Scientist: The target is a DUF1934 domain-containing protein from Eggerthia catenaformis: MNKQIHYKAIFQNNQNQNKVEYCRIGNYEYQESLHHLSFDIEETPVHISYNEHQVKLVHGTSELNFKKDIEIANSYQTPYGNIEMISKIRNMKADDHKLHLIYDLYQDNHLITTVYLLVKFEDIHS

The starting nanobody, numbered sequentially, is: QVQLQESGGGLVQAGGSLRLSCAASGNYGIDLLSGWYRQAPGKERELVASIASDGGTEYADSVKGRFTISRDNAKNTVYLQMNSLKPEDTAVYYCAAIYIRLWKFFPDPNGFEKYWGQGTQVTVSS

In silico complex, binder last:
Amino acid sequence: MNKQIHYKAIFQNNQNQNKVEYCRIGNYEYQESLHHLSFDIEETPVHISYNEHQVKLVHGTSELNFKKDIEIANSYQTPYGNIEMISKIRNMKADDHKLHLIYDLYQDNHLITTVYLLVKFEDIHS
Amino acid sequence: QVQLQESGGGLVQAGGSLRLSCAASGNYGIDLLSGWYRQAPGKERELVASIASDGGTEYADSVKGRFTISRDNAKNTVYLQMNSLKPEDTAVYYCAAIYIRLWKFFPDPNGFEKYWGQGTQVTVSS
Repeated sequence: MNKQIHYKAIFQNNQNQNKVEYCRIGNYEYQESLHHLSFDIEETPVHISYNEHQVKLVHGTSELNFKKDIEIANSYQTPYGNIEMISKIRNMKADDHKLHLIYDLYQDNHLITTVYLLVKFEDIHS
Repeated sequence: QVQLQESGGGLVQAGGSLRLSCAASGNYGIDLLSGWYRQAPGKERELVASIASDGGTEYADSVKGRFTISRDNAKNTVYLQMNSLKPEDTAVYYCAAIYIRLWKFFPDPNGFEKYWGQGTQVTVSS
């Protein structure tokens, strides 16, 4: 089912802040007790799957997993070796029209960034 | 943006020791690989030692057993301990680091950024 998707993210690390915002037409489905959103950012597919307890963010071939009250290890292989990042939810509000996720990413027990993500979706006007 | 600052170079007699430090500031991304390179007059820049985010190390054959690379993630600093120094080790030593840039709201798999320090002179007298 097609939806208008509003995506806003603020990346905070140390004293630096970066903001992004997109509005895209995408697809929405509710399956297996998860909300599924699919859309493109700058020609790269984005998939977001979530409920009240967990979130999966996929951007191209990159995947981050989050589960409430648990730290999740996320591993990536690169030409320069494997990296591991720990994702941790600070706060989450999720329902059938929005995902508001605040999360931390750690590398080797060092906080890399805190991300304030808001994804809203609604029926297409017209 | 990342800036790399080397320190610890100088003049030392053969058989002596030096410890180089490379402090990173303004880190936006995920640390993938850090290393030390050197360039003697009239020669090409060569890899001396590298340390990956998972702790894996590599060394040039000419320095194995004499040099040790290490990392202090809390200080965002990479070290090169140089023991049993030889006149052949005389060179400008450069710190280099590769980071993966955070893109949109999670790691950008195509966003590798390489940074170089300005170099520090190591001179080993006979």

Colleague: All structures and binding effects here are computed estimates, untested by experiment.

Scientist: Is binding better after S53Y, or not?

Colleague: Not better; it's predicted to be about unchanged, so the starting design remains the parent. In CDR2, Ser53 hydrogen-bonds to the target's Asn82 backbone. Tyrosine instead packs against the target's Gln107 and Asp108 and hydrogen-bonds to the latter, while the binder's Asn73 loses its own bond there. The exchange seems to even out.

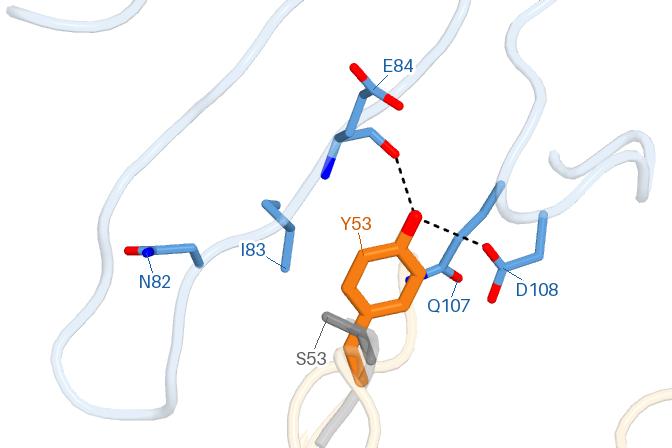
S53Y near the target's Asn82, Gln107 and Asp108, with the old side chain gray, the new one orange and target residues blue. These views use one predicted model apiece and draw its polar contacts as dashes; the text counts only contacts that most of the models share.

Scientist: What does N27L/L33E/I98L/F106L do to binding?

Colleague: It's predicted to weaken binding. In the parent, Leu33 and Ile98 lie against the target's Tyr80, and Phe106 against its Leu64. A charge beside that tyrosine may be costly, but the variant has no reliable pose to check.

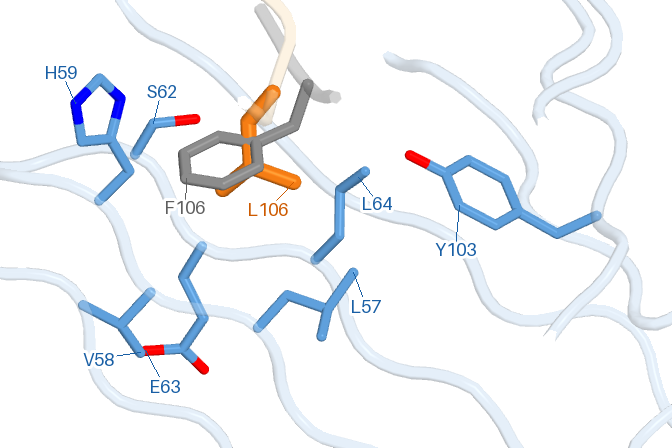
F106L with the target's Leu57, His59 and Leu64.

Scientist: Hypothetically, would Y28N/L33V/P107L/F112D make binding worse or better?

Colleague: Worse, by prediction, and the pose is uncertain. The parent's Leu33 and Phe112 both meet the target's Tyr80, while Pro107 rests on its Leu64 and Met85. Disturbing that nonpolar packing could explain it, though no single mutation can be blamed.

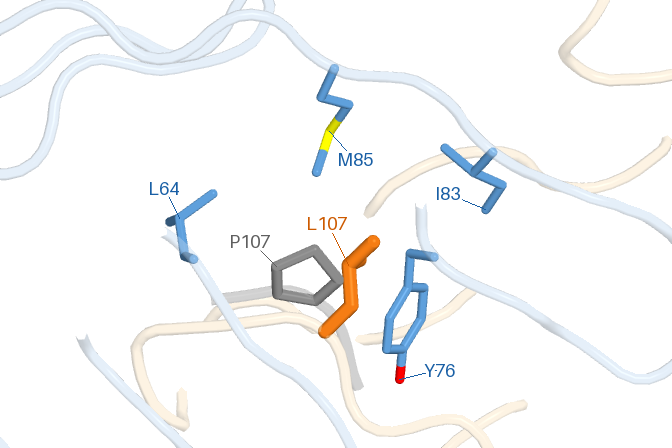
P107L with the target's Leu64, Tyr76 and Met85.

Scientist: Does F106Y disrupt association with the target?

Colleague: Yes, modelled association suffers. This CDR3 residue keeps the target's Leu64 and adds its His59 and Ser62, so lost contact isn't the explanation. The hydroxyl may be shielded from water without gaining a hydrogen-bond partner.

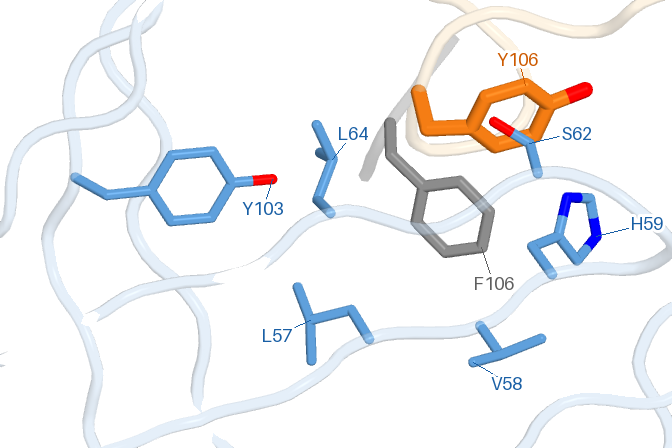
F106Y with the target's His59, Ser62 and Leu64.

Scientist: Is S53Y/I100L/F106M/P107V favourable or unfavourable?

Colleague: Favourable for predicted binding, and this becomes the parent. Where Phe106 met the target's Leu64, flexible Met106 also reaches Leu57, His59, Ser62, Glu63 and Tyr76. Val107 packs on the target's Ser62 and Tyr76, giving up proline's backbone hydrogen bond. Tyr53 repeats its earlier exchange, and Leu100 makes no lasting contact. The credit belongs to the set.

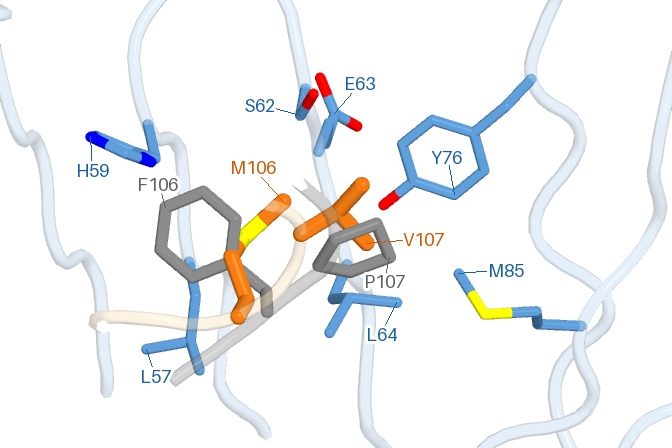
F106M/P107V with the target's Leu57, His59, Ser62, Leu64 and Tyr76.

Scientist: Is binding better after L32F/D54W/F105H/F112G?

Colleague: No, it's predicted to be much worse, with no trustworthy pose. The parent's Leu32 and Phe112 contact the target's Tyr80, and Phe105 its Ile41 and His59. Glycine removes one ring and histidine makes another polar, plausibly undermining both patches.

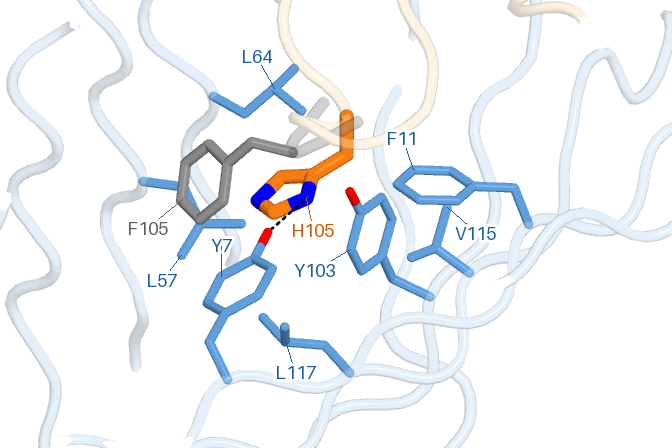
F105H with the target's Tyr7, Phe11, Leu57 and Leu64.

Scientist: What does Y53H/K104T/F105Y/V107S do?

Colleague: It greatly weakens computed binding. His53 hydrogen-bonds to the target's Gln107 instead of Asp108. Thr104 loses lysine's salt bridge to the target's Glu42, Tyr105 keeps His59 but loses Ile41, and Ser107 only grazes valine's former partners. These losses probably add up.

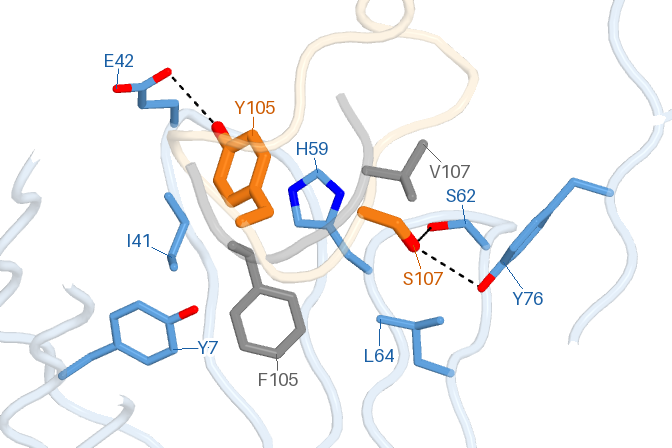
F105Y/V107S with the target's Ile41, His59, Ser62 and Tyr76.

Scientist: Would M106Q make binding worse or better?

Colleague: Far worse, the predictions say. Glutamine hydrogen-bonds to the target's Tyr103 but keeps only Leu57 among methionine's partners. The binder shifts, breaking the hydrogen bonds from its Asp31 backbone to the target's Gln107 and from Tyr53 to the target's Asp108. An amide seems a poor substitute for a similarly long nonpolar chain.

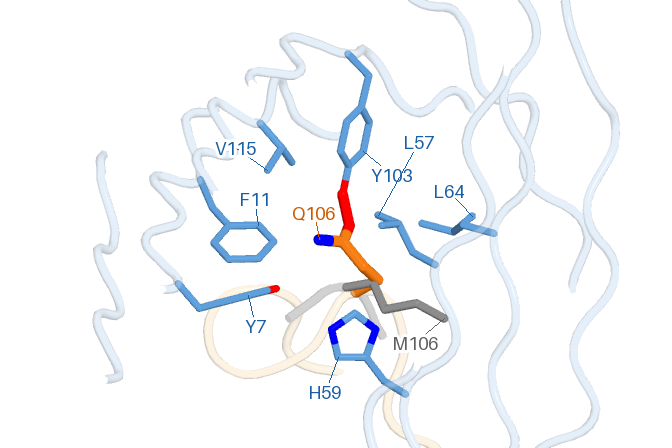
M106Q with the target's Leu57, His59, Leu64 and Tyr103.

Scientist: Does M106F disrupt association?

Colleague: Yes, in the model. Phenylalanine contacts the target's Leu57, Val58, His59 and Leu64, but not Ser62, Glu63 or Tyr76. Despite new contacts elsewhere, the same Asp31 and Tyr53 bonds break. This reversal isolates a preference for methionine in this parent, perhaps because it bends to fit.

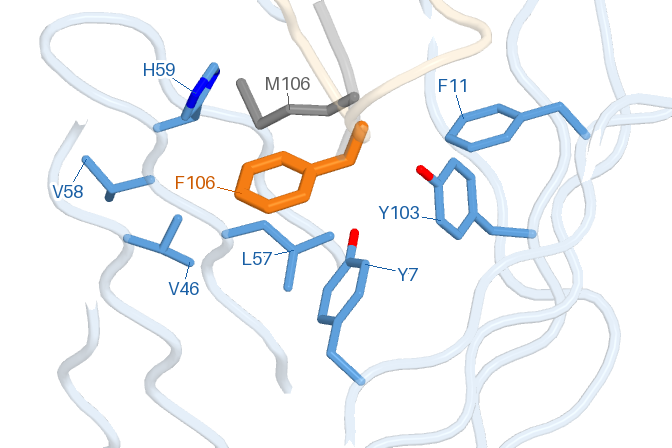
M106F with the target's Leu57, Val58 and His59.

Scientist: Is D31E/I98R/F105A/F112Y favourable or unfavourable?

Colleague: Unfavourable, as predicted binding goes. Arg98 adds a hydrogen bond to the target's Tyr80, and Tyr112 keeps its packing there. But Glu31 loses the target's Gln107, and Ala105 loses its Ile41 and His59, which may outweigh the gain.

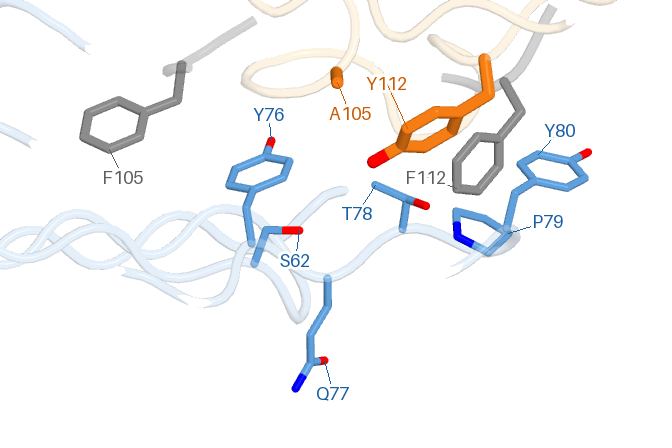
F105A/F112Y with the target's Tyr76, Thr78, Pro79 and Tyr80, the old binder laid onto the new pose.

Scientist: Is binding better after A52V, or not?

Colleague: Not. It's expected to be far worse. Either CDR2 side chain only brushes the target's Tyr80, so local contacts don't explain it. The binder moves and loses the Asp31 and Tyr53 hydrogen bonds; perhaps the branched valine crowds its own loops.

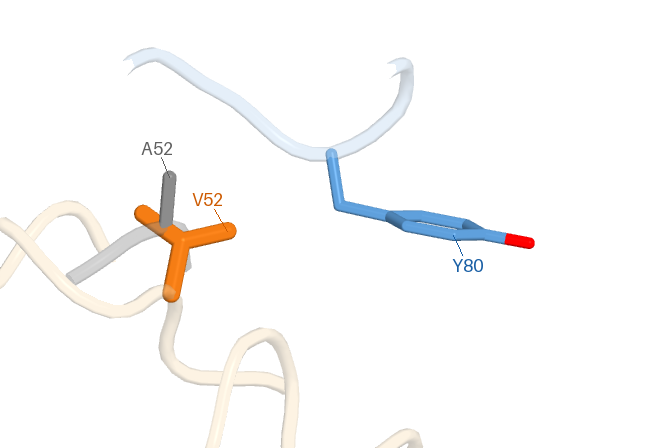
A52V beside the target's Tyr80.

Scientist: What does G29V/D31L/R101N/L102I do?

Colleague: It sharply weakens predicted binding. Val29, Leu31 and Asn101 make no stable contacts, and Ile102 meets the target's Met85 instead of skimming its Phe11, Leu105, Ile112 and Thr113. The binder repositions, gaining some contacts but losing Asp31's backbone bond and Lys104's salt bridge. The causes can't be separated.

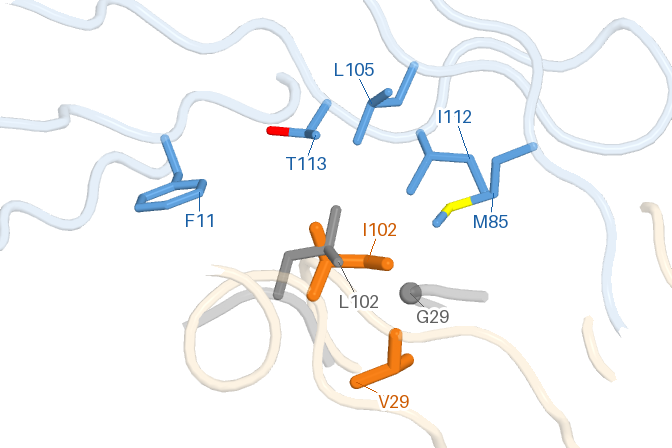
L102I/G29V with the target's Phe11, Met85, Ile112 and Thr113.

Scientist: Would L32Y/K104V/M106F/V107T make binding worse or better?

Colleague: Much worse, as computed. Tyr32, Val104 and Thr107 each form a new hydrogen bond, but valine can't keep the salt bridge to the target's Glu42. Phe106 moves to the target's Tyr76, Met85 and Leu105, and the Asp31 and Tyr53 bonds break. New bonds apparently don't compensate for that rearrangement.

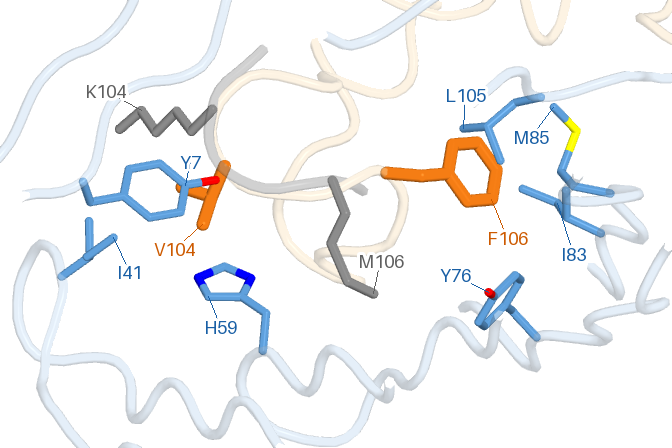
M106F/K104V with the target's Ile41, His59, Tyr76, Met85 and Leu105.

Scientist: Does M106W disrupt association?

Colleague: Yes, it's predicted to. Tryptophan retains only the target's Leu64, and the Asp31 and Tyr53 bonds go again. As with phenylalanine, a rigid ring seems to fit less well than methionine.

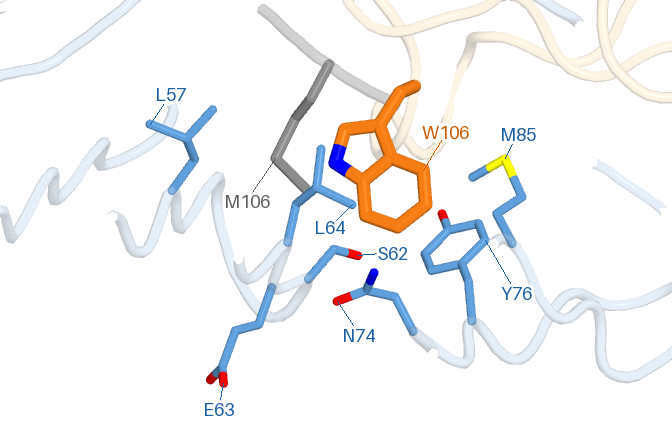
M106W with the target's Leu57, Ser62, Leu64 and Tyr76.

Scientist: Is W103V favourable or unfavourable?

Colleague: Favourable in the predictions, and it becomes the parent. Both CDR3 side chains touch the target's Asn18, but the pose changes: the binder's Tyr28 now packs on the target's His110, while Phe112 leaves Thr78. Shedding bulk may let the loops settle better.

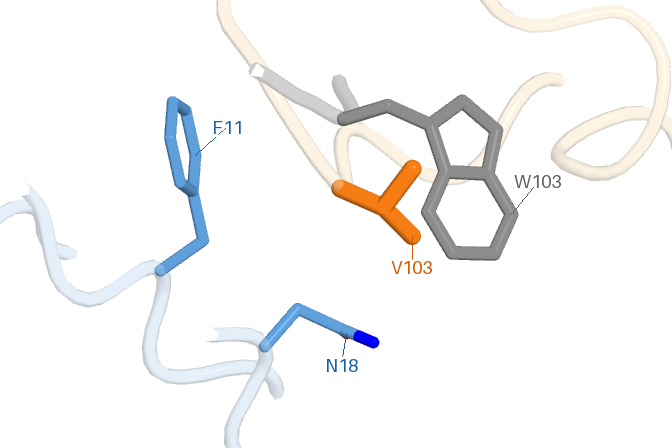
W103V with the target's Phe11 and Asn18.

Scientist: Is binding better after Y28G?

Colleague: No, predicted binding falls steeply, and no dependable pose emerges. In CDR1, Tyr28 packs against the target's His110 and hydrogen-bonds to it through the backbone. Glycine removes the ring and may loosen that backbone.

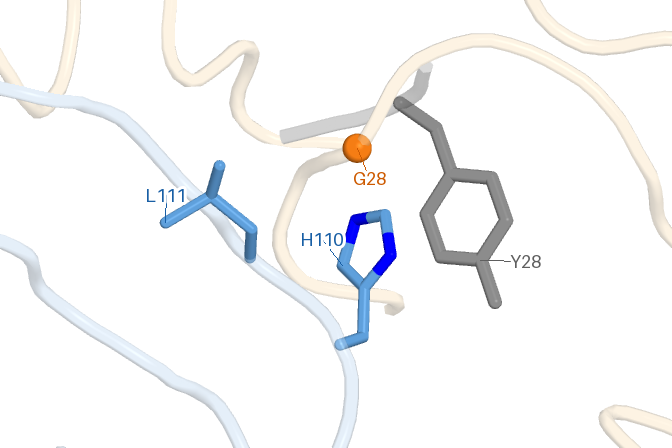
Y28G with the target's His110 and Leu111, the variant laid onto the parent's pose.

Scientist: What does L102I do?

Colleague: It greatly weakens modelled binding and leaves the pose unresolved. Leu102 now nestles against the target's Phe11, Tyr76, Ile112 and Thr113. Isoleucine is equally large but branches nearer the backbone, so shape probably matters beyond hydrophobicity.

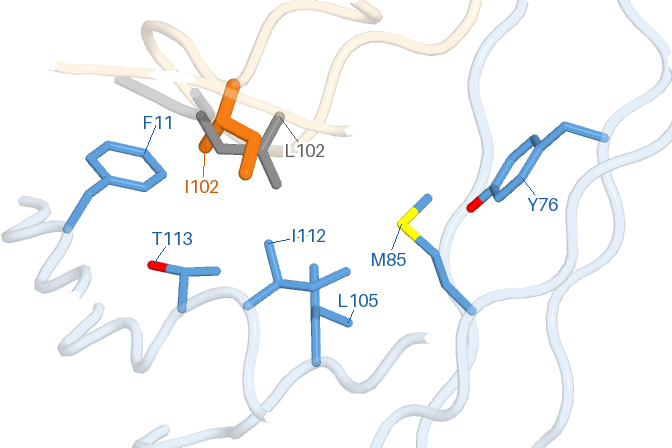
L102I with the target's Phe11, Tyr76, Ile112 and Thr113.

Scientist: Would D108G in the binder make binding worse or better?

Colleague: Far worse, by prediction. This aspartate has no steady target contact, and glycine merely grazes the target's Thr44. Yet the pose shifts, CDR3 finds new partners, and Tyr28's packing and the Asp31 and Tyr53 bonds are lost. The aspartate may help hold CDR3 in shape.

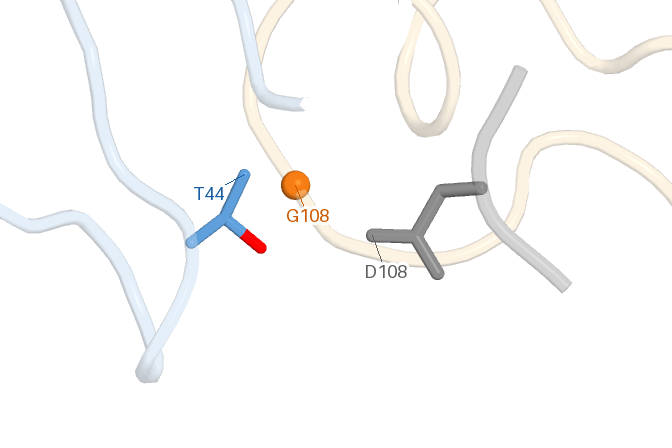
D108G near the target's Thr44, the old binder laid onto the new pose.

Scientist: Which design is best overall?

Colleague: The one carrying S53Y/I100L/W103V/F106M/P107V, predicted to bind far better than the start, with moderate confidence in its interface: QVQLQESGGGLVQAGGSLRLSCAASGNYGIDLLSGWYRQAPGKERELVASIAYDGGTEYADSVKGRFTISRDNAKNTVYLQMNSLKPEDTAVYYCAAIYLRLVKFMVDPNGFEKYWGQGTQVTVSS

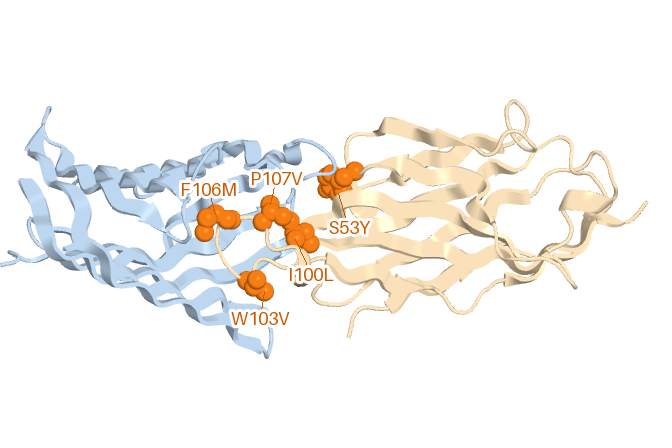
The final complex, with the target pale blue, the binder pale orange and side chains differing from the start as orange spheres.

Scientist: What does this target want from a binder?

Colleague: The predictions favour well-shaped nonpolar packing: Leu102 against the target's Phe11 and Ile112, Ile30 against its Ile83 and Met85, Val107 on its Tyr76, and Leu32, Leu33, Ile98 and Phe112 around its Tyr80. The rings of Tyr28 and Phe105 meet the target's His110 and His59. Polar links run from Lys104 to the target's Glu42, from the Asp31 backbone to its Gln107, and from Tyr53 to its Asp108. Several of these positions changed only in groups, and Ile30 never did, so their individual needs are less certain.

The predictions also prefer valine to tryptophan at binder position 103, and methionine to an amide or ring at 106, although that comparison precedes the shift that puts Met106 against the target's Thr44. They argue against isoleucine at 102, valine at 52 and glycine at 28 or 108: even residues with little target contact appear to keep the binder in place.